User: The target is anthranilate synthase from Thermoprotei, possibly just one domain of it: MADITVIIDNYDSFVYNIAQYVGELDSRPLVFRNDEVSIKALERIRPDRIIISPGPGTPLNPRDIGISKDVILHFKGKVPILGVCMGHQTIGVAFGARIRRARTIKHGKTSVIRIIKTSPIFSGIPSEIEGMRYHSLVIDNPPPELEVTAVSTDDDEIMAIQHVEHPIFGVQFHPESIGTPMGKKILKNFLNLY

The starting design is an 83-residue minibinder: MKLRISLKNALKIAWFVWERDEKFKEKAEKARRHYEKIKNEEESYREVEARFEGDKLIIEYDGLEIELDEEDIEVLKRKVSSQ

Co-folded model of the target and the binder:
């Protein structure tokens, strides 16, 4: 049977593009909005992986992220977790990073993303790639538990993180976008963990 | 007793919980079919018959018995606006 990838939807207009790629990569996507499922229900479903979606608003507002932070902390060390855009920022907050406004607001614009540390999700990925961006907020001051694995070359913002111990990854850019040509490969690398 | 809950979400949870176990394949498929009928409705809150069995709530819908725990009840109940 295909395995299950739960996607926690932070009310993202394009969450089903992520779900489409997950399905194409031979995992069963299961989408729940961030206020429409409990941790206990997720435990009973027994997901093989979890993706935290993009979303409007800020990871600092509990209403914008619903159970997303609780999901990250509860499933840490149990299954791989990937956060995209606001999901990436929510991973930052969960481990004690700060959130600030980006130096340059990007809404539907690409940057060259430089990969600066080895990461399983970047296996076979060139050291510089195009990444589509839709955000005004970024992670700032990541704690020791989180490594920065990629940065944007034009405005020098954090573009990817990983947990030093657990298979928890975040990307600020959108791997599900056509403007991120290597995005499906990044998602494939994530889905092939464990 | 009767409860007003998000039936759409209750069916989705039941579907995927049951889908993990081959012995519940028929229940999973029934839950899936009911979910598909209502997934696009603007409002999915329904009054359903319910009973407690220990610390679990069992709801009945069209021949399905859906087991919910205390955390599920809180999520599935309609939110009350303070406005």
């Amino acid at each position: 049977m295909a395995d299950i990838t739960v996607i926690i939807d932070n009310y993202d207009s394009f969450v089903y593009n992520i779900a489409q790629y997950v399905g194409e990569l031979d995992s069963r996507p299961l989408v729940f909005r961030n206020d429409e499922v409990s941790i206990k229900a997720l435990e009973r479903i027994r997901p093989d992986r979890i993706i935290i979606s993009p979303g409007p608003g800020t990871p600092l507002n509990p209403r914008d992220i619903g159970i997303s932070k609780d999901v990250i902390l509860h499933f840490k060390g149990k299954v791989p977790i990937l956060g995209v855009c606001m999901g990436h920022q929510t991973i930052g907050v969960a481990f004690g990073a700060r959130i600030r406004r980006a130096r340059t607001i990007k809404h539907g614009k690409t940057s060259v993303i430089r990969i600066i540390k080895t990461s399983p999700i970047f296996s076979g990925i060139p050291s510089e790639i195009e990444g589509m961006r839709y955000h005004s907020l970024v992670i700032d001051n990541p704690p020791p538990e989180l490594e920065v694995t990629a940065v944007s070359t034009d405005d020098d913002e954090i573009m990817a993180i990983q947990h030093v111990e657990h298979p928890i990854f975040g990307v600020q850019f959108h791997p599900e976008s056509i403007g991120t040509p290597m995005g499906k490969k990044i998602l494939k690398n994530f889905l092939n963990l464990y | 007793m009767k409860l007003r809950i998000s039936l759409k979400n209750a069916l989705k949870i039941a579907w995927f919980v049951w889908e993990r176990d081959e012995k519940f394949k028929e229940k999973a498929e029934k839950a899936r079919r009911h979910y598909e009928k209502i997934k696009n409705e603007e409002e999915s809150y329904r009054e359903v018959e319910a009973r407690f069995e220990g610390d679990k709530l069992i709801i009945e819908y069209d021949g399905l018995e859906i087991e919910l725990d205390e955390e599920d009840i809180e999520v599935l109940k309609r939110k009350v606006s303070s406005q």

How does it sit?

Model: The structures and binding outcomes here are all computational estimates, and none has been measured. The binder's first helix lays I13, F16 and V17 across a largely hydrophobic target patch that includes L30, F32, A41 and I45. Along that helix, K12 and R20 hydrogen-bond to the target's backbone, while E19 pairs with its R28. A second, more polar stretch, binder E67 to K79, meets the target between D35 and R44.

User: What does I13W+D72Q do?

Model: Predicted affinity falls sharply, and no reliable binding pose emerges. Tryptophan may be too bulky for I13's place against target F32 and A41. Glutamine also removes the charge with which D72, in the binder's third helix, pairs with target R44. Either could be responsible.

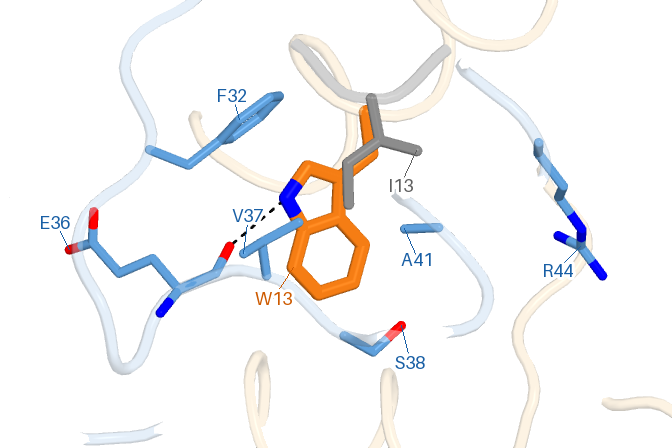
I13W near target F32 and A41, with the old side chain gray, the new one orange and target residues blue. Each close-up shows one of several predicted models, with close polar atoms joined by dashes; a bond that most other predictions lack is treated as absent in the text.

User: And F16Y+R20I?

Model: This mutant lowers predicted affinity. Y16 stays on the hydrophobic patch, and I20 still touches target I4 and I45. However, arginine's hydrogen bonds to the target backbone at I45 and R46 disappear, as does its salt bridge with D48. Those losses are a plausible cause.

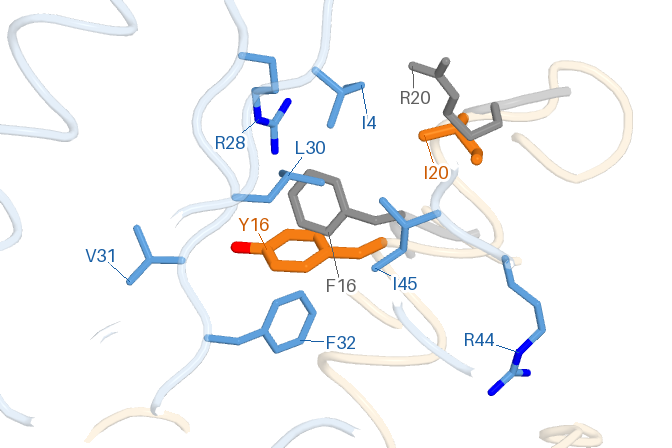
F16Y+R20I with target I4, L30, F32 and I45.

User: What about F16Y alone?

Model: Predicted affinity holds steady. Tyrosine keeps phenylalanine's contacts with target R28, L30 and I45 and also reaches I4. The extra hydroxyl seems tolerated, which points to R20I as the trouble in the previous pair.

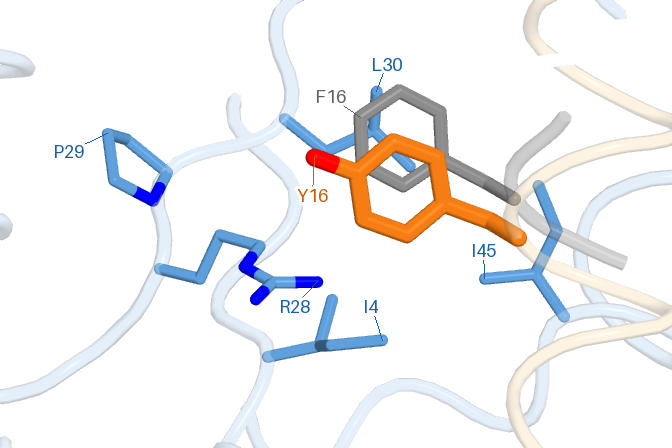
F16Y among target I4, R28, L30 and I45.

User: How does E19P+K79R fare?

Model: There is a steep fall in predicted affinity, with no trustworthy pose. Proline cannot make E19's salt bridge to target R28 and may distort the first helix. R79 keeps the charge that pairs K79 with target D35, so it looks milder, though the effects aren't separated.

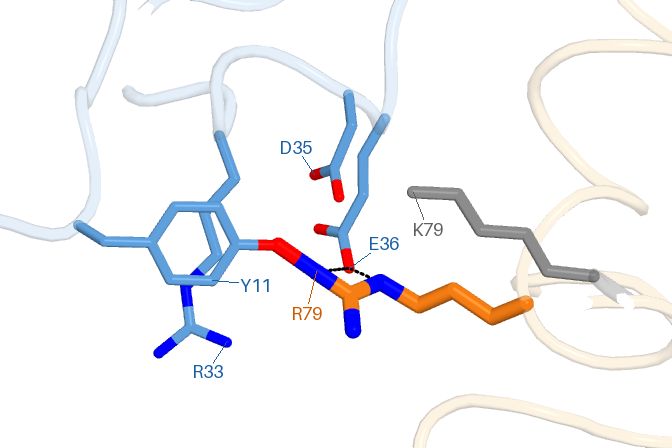
K79R near target D35 and E36.

User: And N9E+E71L+K79R?

Model: Predicted affinity drops heavily, and the complex cannot be modelled with confidence. N9E puts a negative charge near target E36, while leucine cannot reproduce E71's side-chain hydrogen bond to the backbone of target K40. K79R appears in both of these last mutants, but never alone, so its role is unresolved.

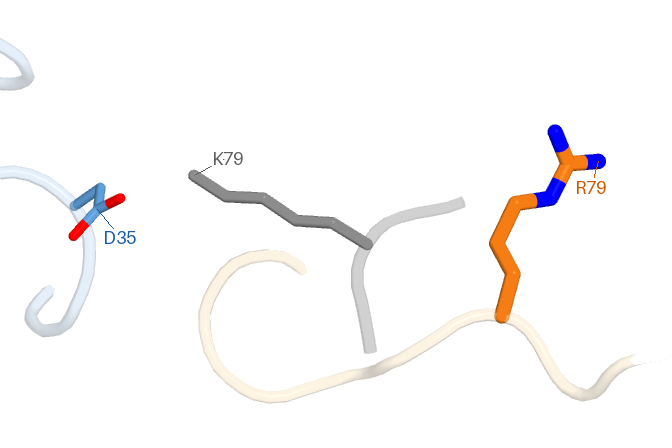
K79R beside target D35, with the mutant laid onto the earlier design's pose.

User: What happens with D69N+E71A?

Model: Predicted affinity is essentially unchanged. N69, in a binder loop, still rests against target K40. A71 only grazes the target and loses the hydrogen bond to K40, while binder N9 gains one to target E36. Neither acidic side chain appears essential, so losing E71's bond probably doesn't explain the previous result by itself.

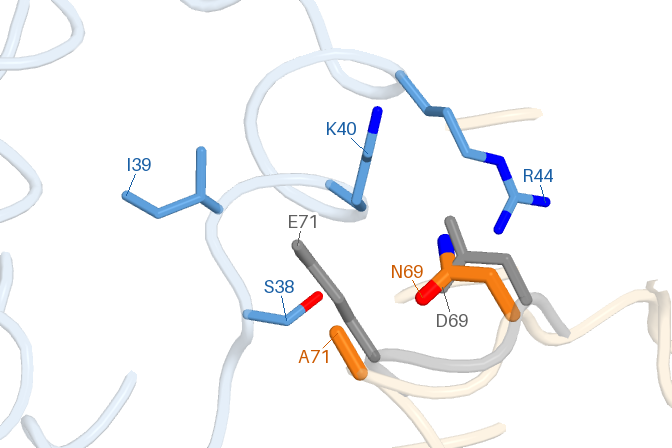
D69N+E71A near target S38, K40 and R44.

User: What about K12L+F16Y?

Model: Predicted affinity falls a long way, leaving no dependable pose. Since F16Y alone is neutral, K12L is the likely cause. Lysine lies along target L30 and F32 and donates a hydrogen bond to the backbone of V31. Leucine offers a greasy surface but no such donor.

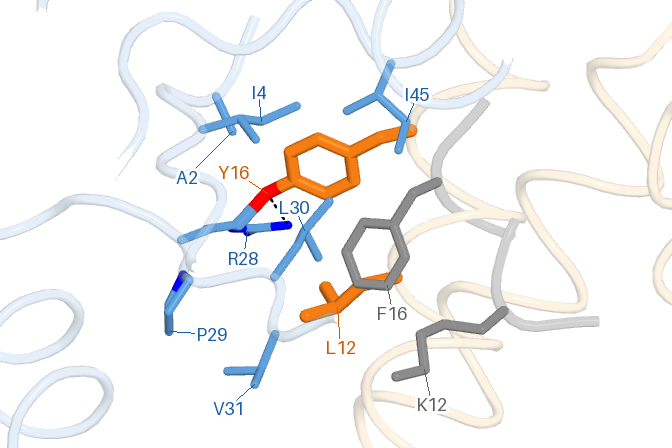
K12L+F16Y with target R28, L30, V31 and I45.

User: And F16A+R20Y?

Model: It brings a fall in predicted affinity. Alanine touches target I45 but cannot reach R28 or L30 as the ring does. Y20 leans on target R46 without arginine's hydrogen bonds or salt bridge. Binder E67 and E71 also lose hydrogen bonds, so the cost may be spread across the interface.

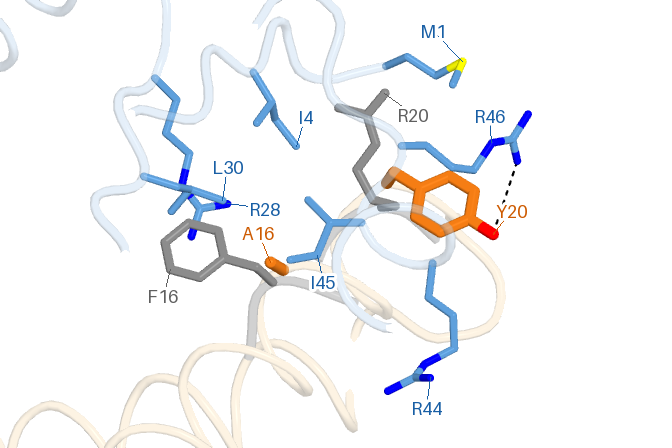
F16A+R20Y with target R28, L30, I45 and R46.

User: How about E22W+D69W+D72Y?

Model: Predicted affinity declines. W22 finds no lasting contact, while W69 spans target K40 and R44. Y72 only brushes the surface, giving up aspartate's hydrogen bond to target S38 and salt bridge to R44, and binder E67 loses its backbone bond to R44. These polar losses may outweigh anything W69 adds.

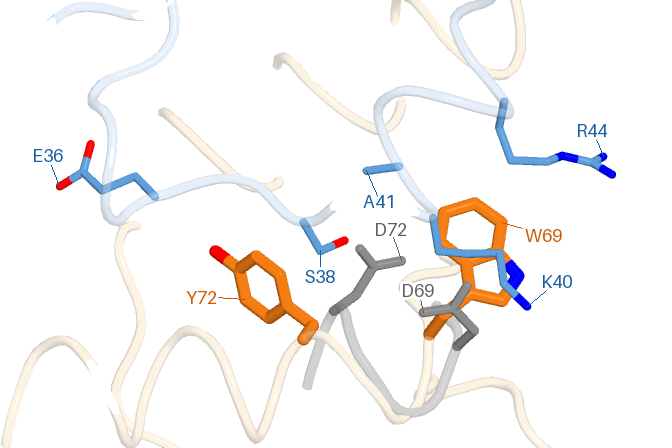
D69W+D72Y near target S38, K40 and R44.

User: What does F16Y+E36Q do?

Model: Predicted affinity stays about level. This E36 is the binder's own, in its second helix, and neither it nor glutamine engages the target steadily. Y16 sits as it does in the single mutant.

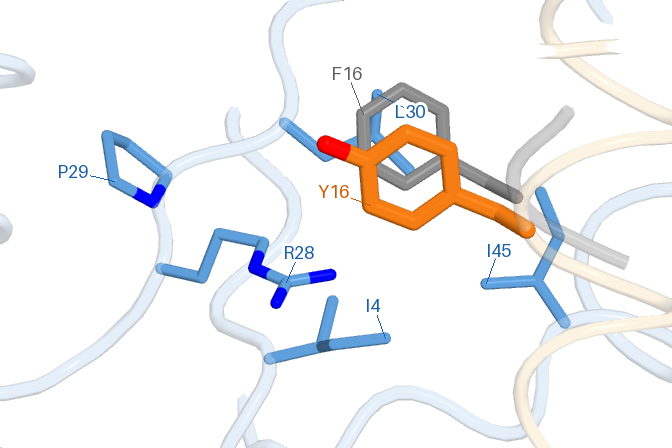
F16Y beside target I4, R28, L30 and I45.

User: And K12R+F16Y+Q83K?

Model: Predicted affinity rises, making this mutant the current lead. R12 keeps the hydrogen bond to target V31 and the contact with F32, which Y16 now touches too. K83 makes no steady contact. Binder N9 gains a hydrogen bond to the backbone of target E36, although I13 loosens and R20 loses its salt bridge. Arginine's broad donor group may suit position 12, but K12R isn't isolated. All three mutations carry forward.

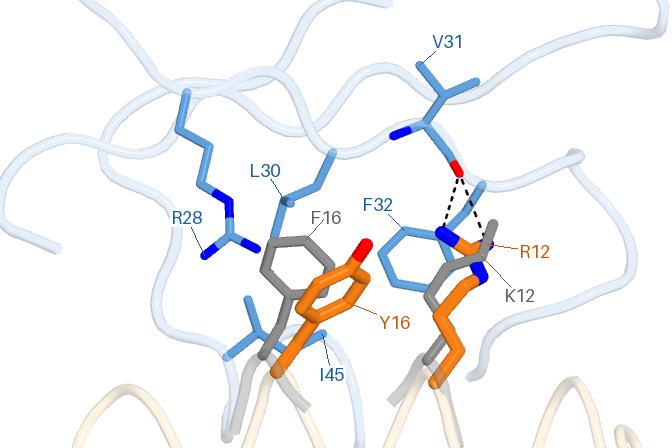
K12R+F16Y against target L30, V31, F32 and I45.

User: What does E19A+E71M+S82E do to the current lead?

Model: It lowers predicted affinity. A19 keeps contact with target M1 but gives up the salt bridge to R28. M71 touches target S38 instead of hydrogen-bonding to K40, and E82 just skims target Y11. Given the earlier tolerance of E71A, the lost salt bridge is a reasonable suspect, though unproven.

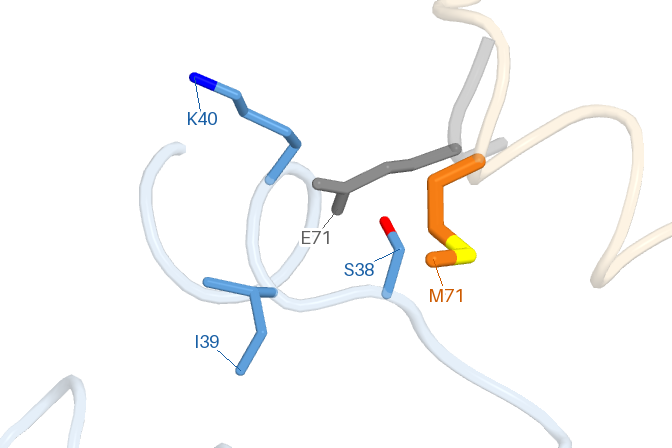
E71M near target S38, I39 and K40.

User: What about D69Y?

Model: Predicted affinity goes up, and D69Y joins the current lead. Where aspartate touches only target K40, tyrosine lies against both K40 and R44. Their long side chains plausibly give the ring a surface to rest on. Binder I13 also regains target A41, and E71 adds a hydrogen bond to the backbone of target I39.

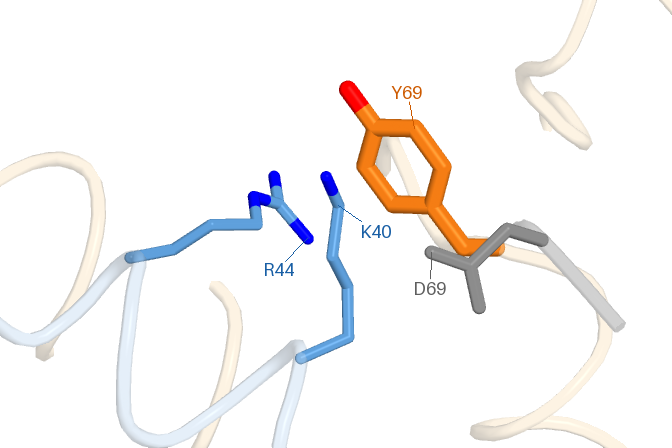
D69Y beside target K40 and R44.

User: And S44T+V75A?

Model: There is a rise in predicted affinity, so both mutations enter the current lead. Binder position 44 is in a loop with no steady target contact before or after. A75, in the third helix, keeps valine's contacts with target E36 and V37. Binder K79 gains a hydrogen bond to the backbone of target D35, while E71 loses its bond to I39. A smaller side chain may let the helix settle, but the contacts don't clearly explain the gain.

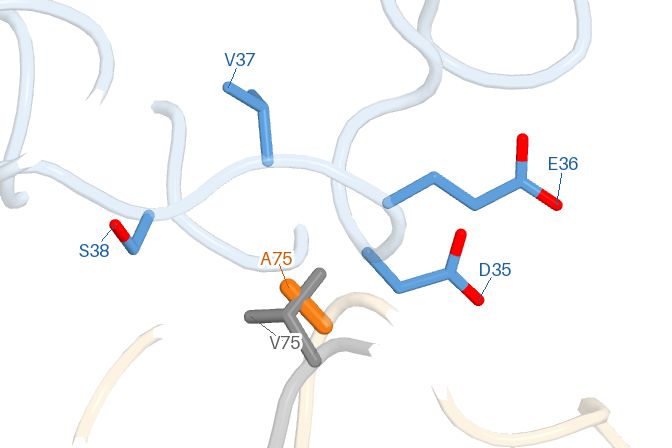
V75A near target D35, E36, V37 and S38.

User: How does D72L fare?

Model: Predicted affinity falls sharply. Leucine loses aspartate's hydrogen bond to target S38 and meets A41 and I45 instead. The binder shifts, and its R12 loses hold of target V31 and F32. D72 seems to help fix the binder's position, something the new hydrophobic contacts don't replace.

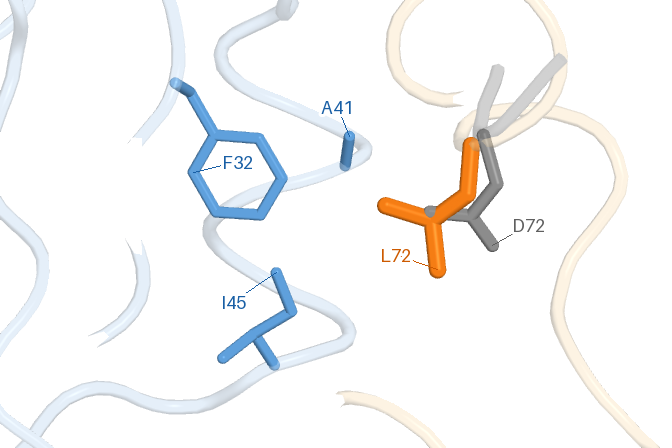
D72L with target F32, A41 and I45, the old binder laid onto the new pose.

User: And R20M+D21S?

Model: Predicted affinity goes down. Methionine preserves the contacts with target I4 and I45, but the hydrogen bonds to I45 and R46 vanish. S21 loses only a glancing contact with R46. As with isoleucine and tyrosine at position 20, hydrophobic contact appears insufficient.

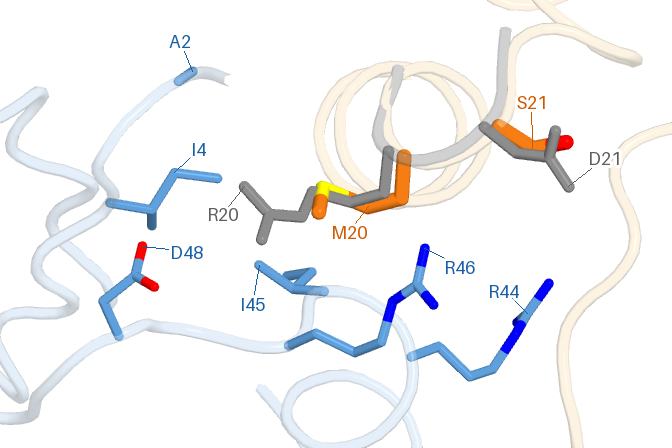
R20M+D21S near target I4, I45 and R46.

User: Which design is best overall, and what does this target want?

Model: The best carries K12R+F16Y+S44T+D69Y+V75A+Q83K, with a confidently modelled interface and much higher predicted affinity than the start: MKLRISLKNALRIAWYVWERDEKFKEKAEKARRHYEKIKNEEETYREVEARFEGDKLIIEYDGLEIELYEEDIEALKRKVSSK

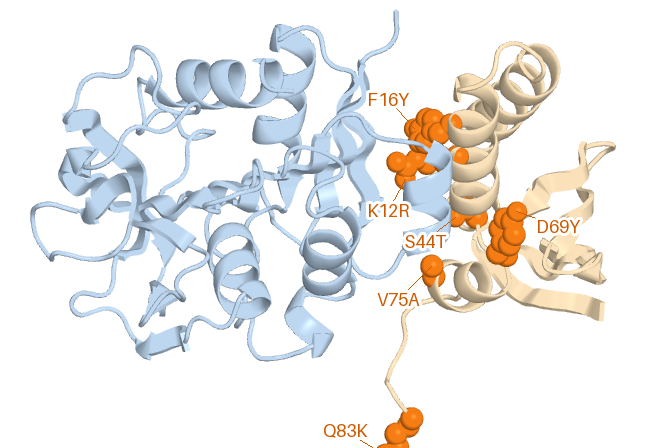
The final complex, with the target pale blue, the binder pale orange and side chains that differ from the start as orange spheres.

The predictions favor a hydrophobic helix face bordered by polar anchors. Binder I13, V17 and an aromatic ring at 16, either phenylalanine or tyrosine, cover the target patch around L30, F32 and I45. Long hydrogen-bond donors flank them: arginine or lysine at 12 for the backbone of target V31, and arginine at 20 for that of I45 and R46. Binder E19 pairs with target R28.

Along the second stretch, the predictions favor tyrosine at binder position 69 against target K40 and R44, and aspartate at 72 for target S38. Alanine fits at 75, K79 meets target D35, and position 71 seems more forgiving.

The clearest thing to avoid is trading the polar anchors at 12, 20 or 72 for hydrophobic side chains. Tryptophan at 13, alanine at 16 and proline or alanine at 19 also look unfavorable, though each appears only alongside other mutations.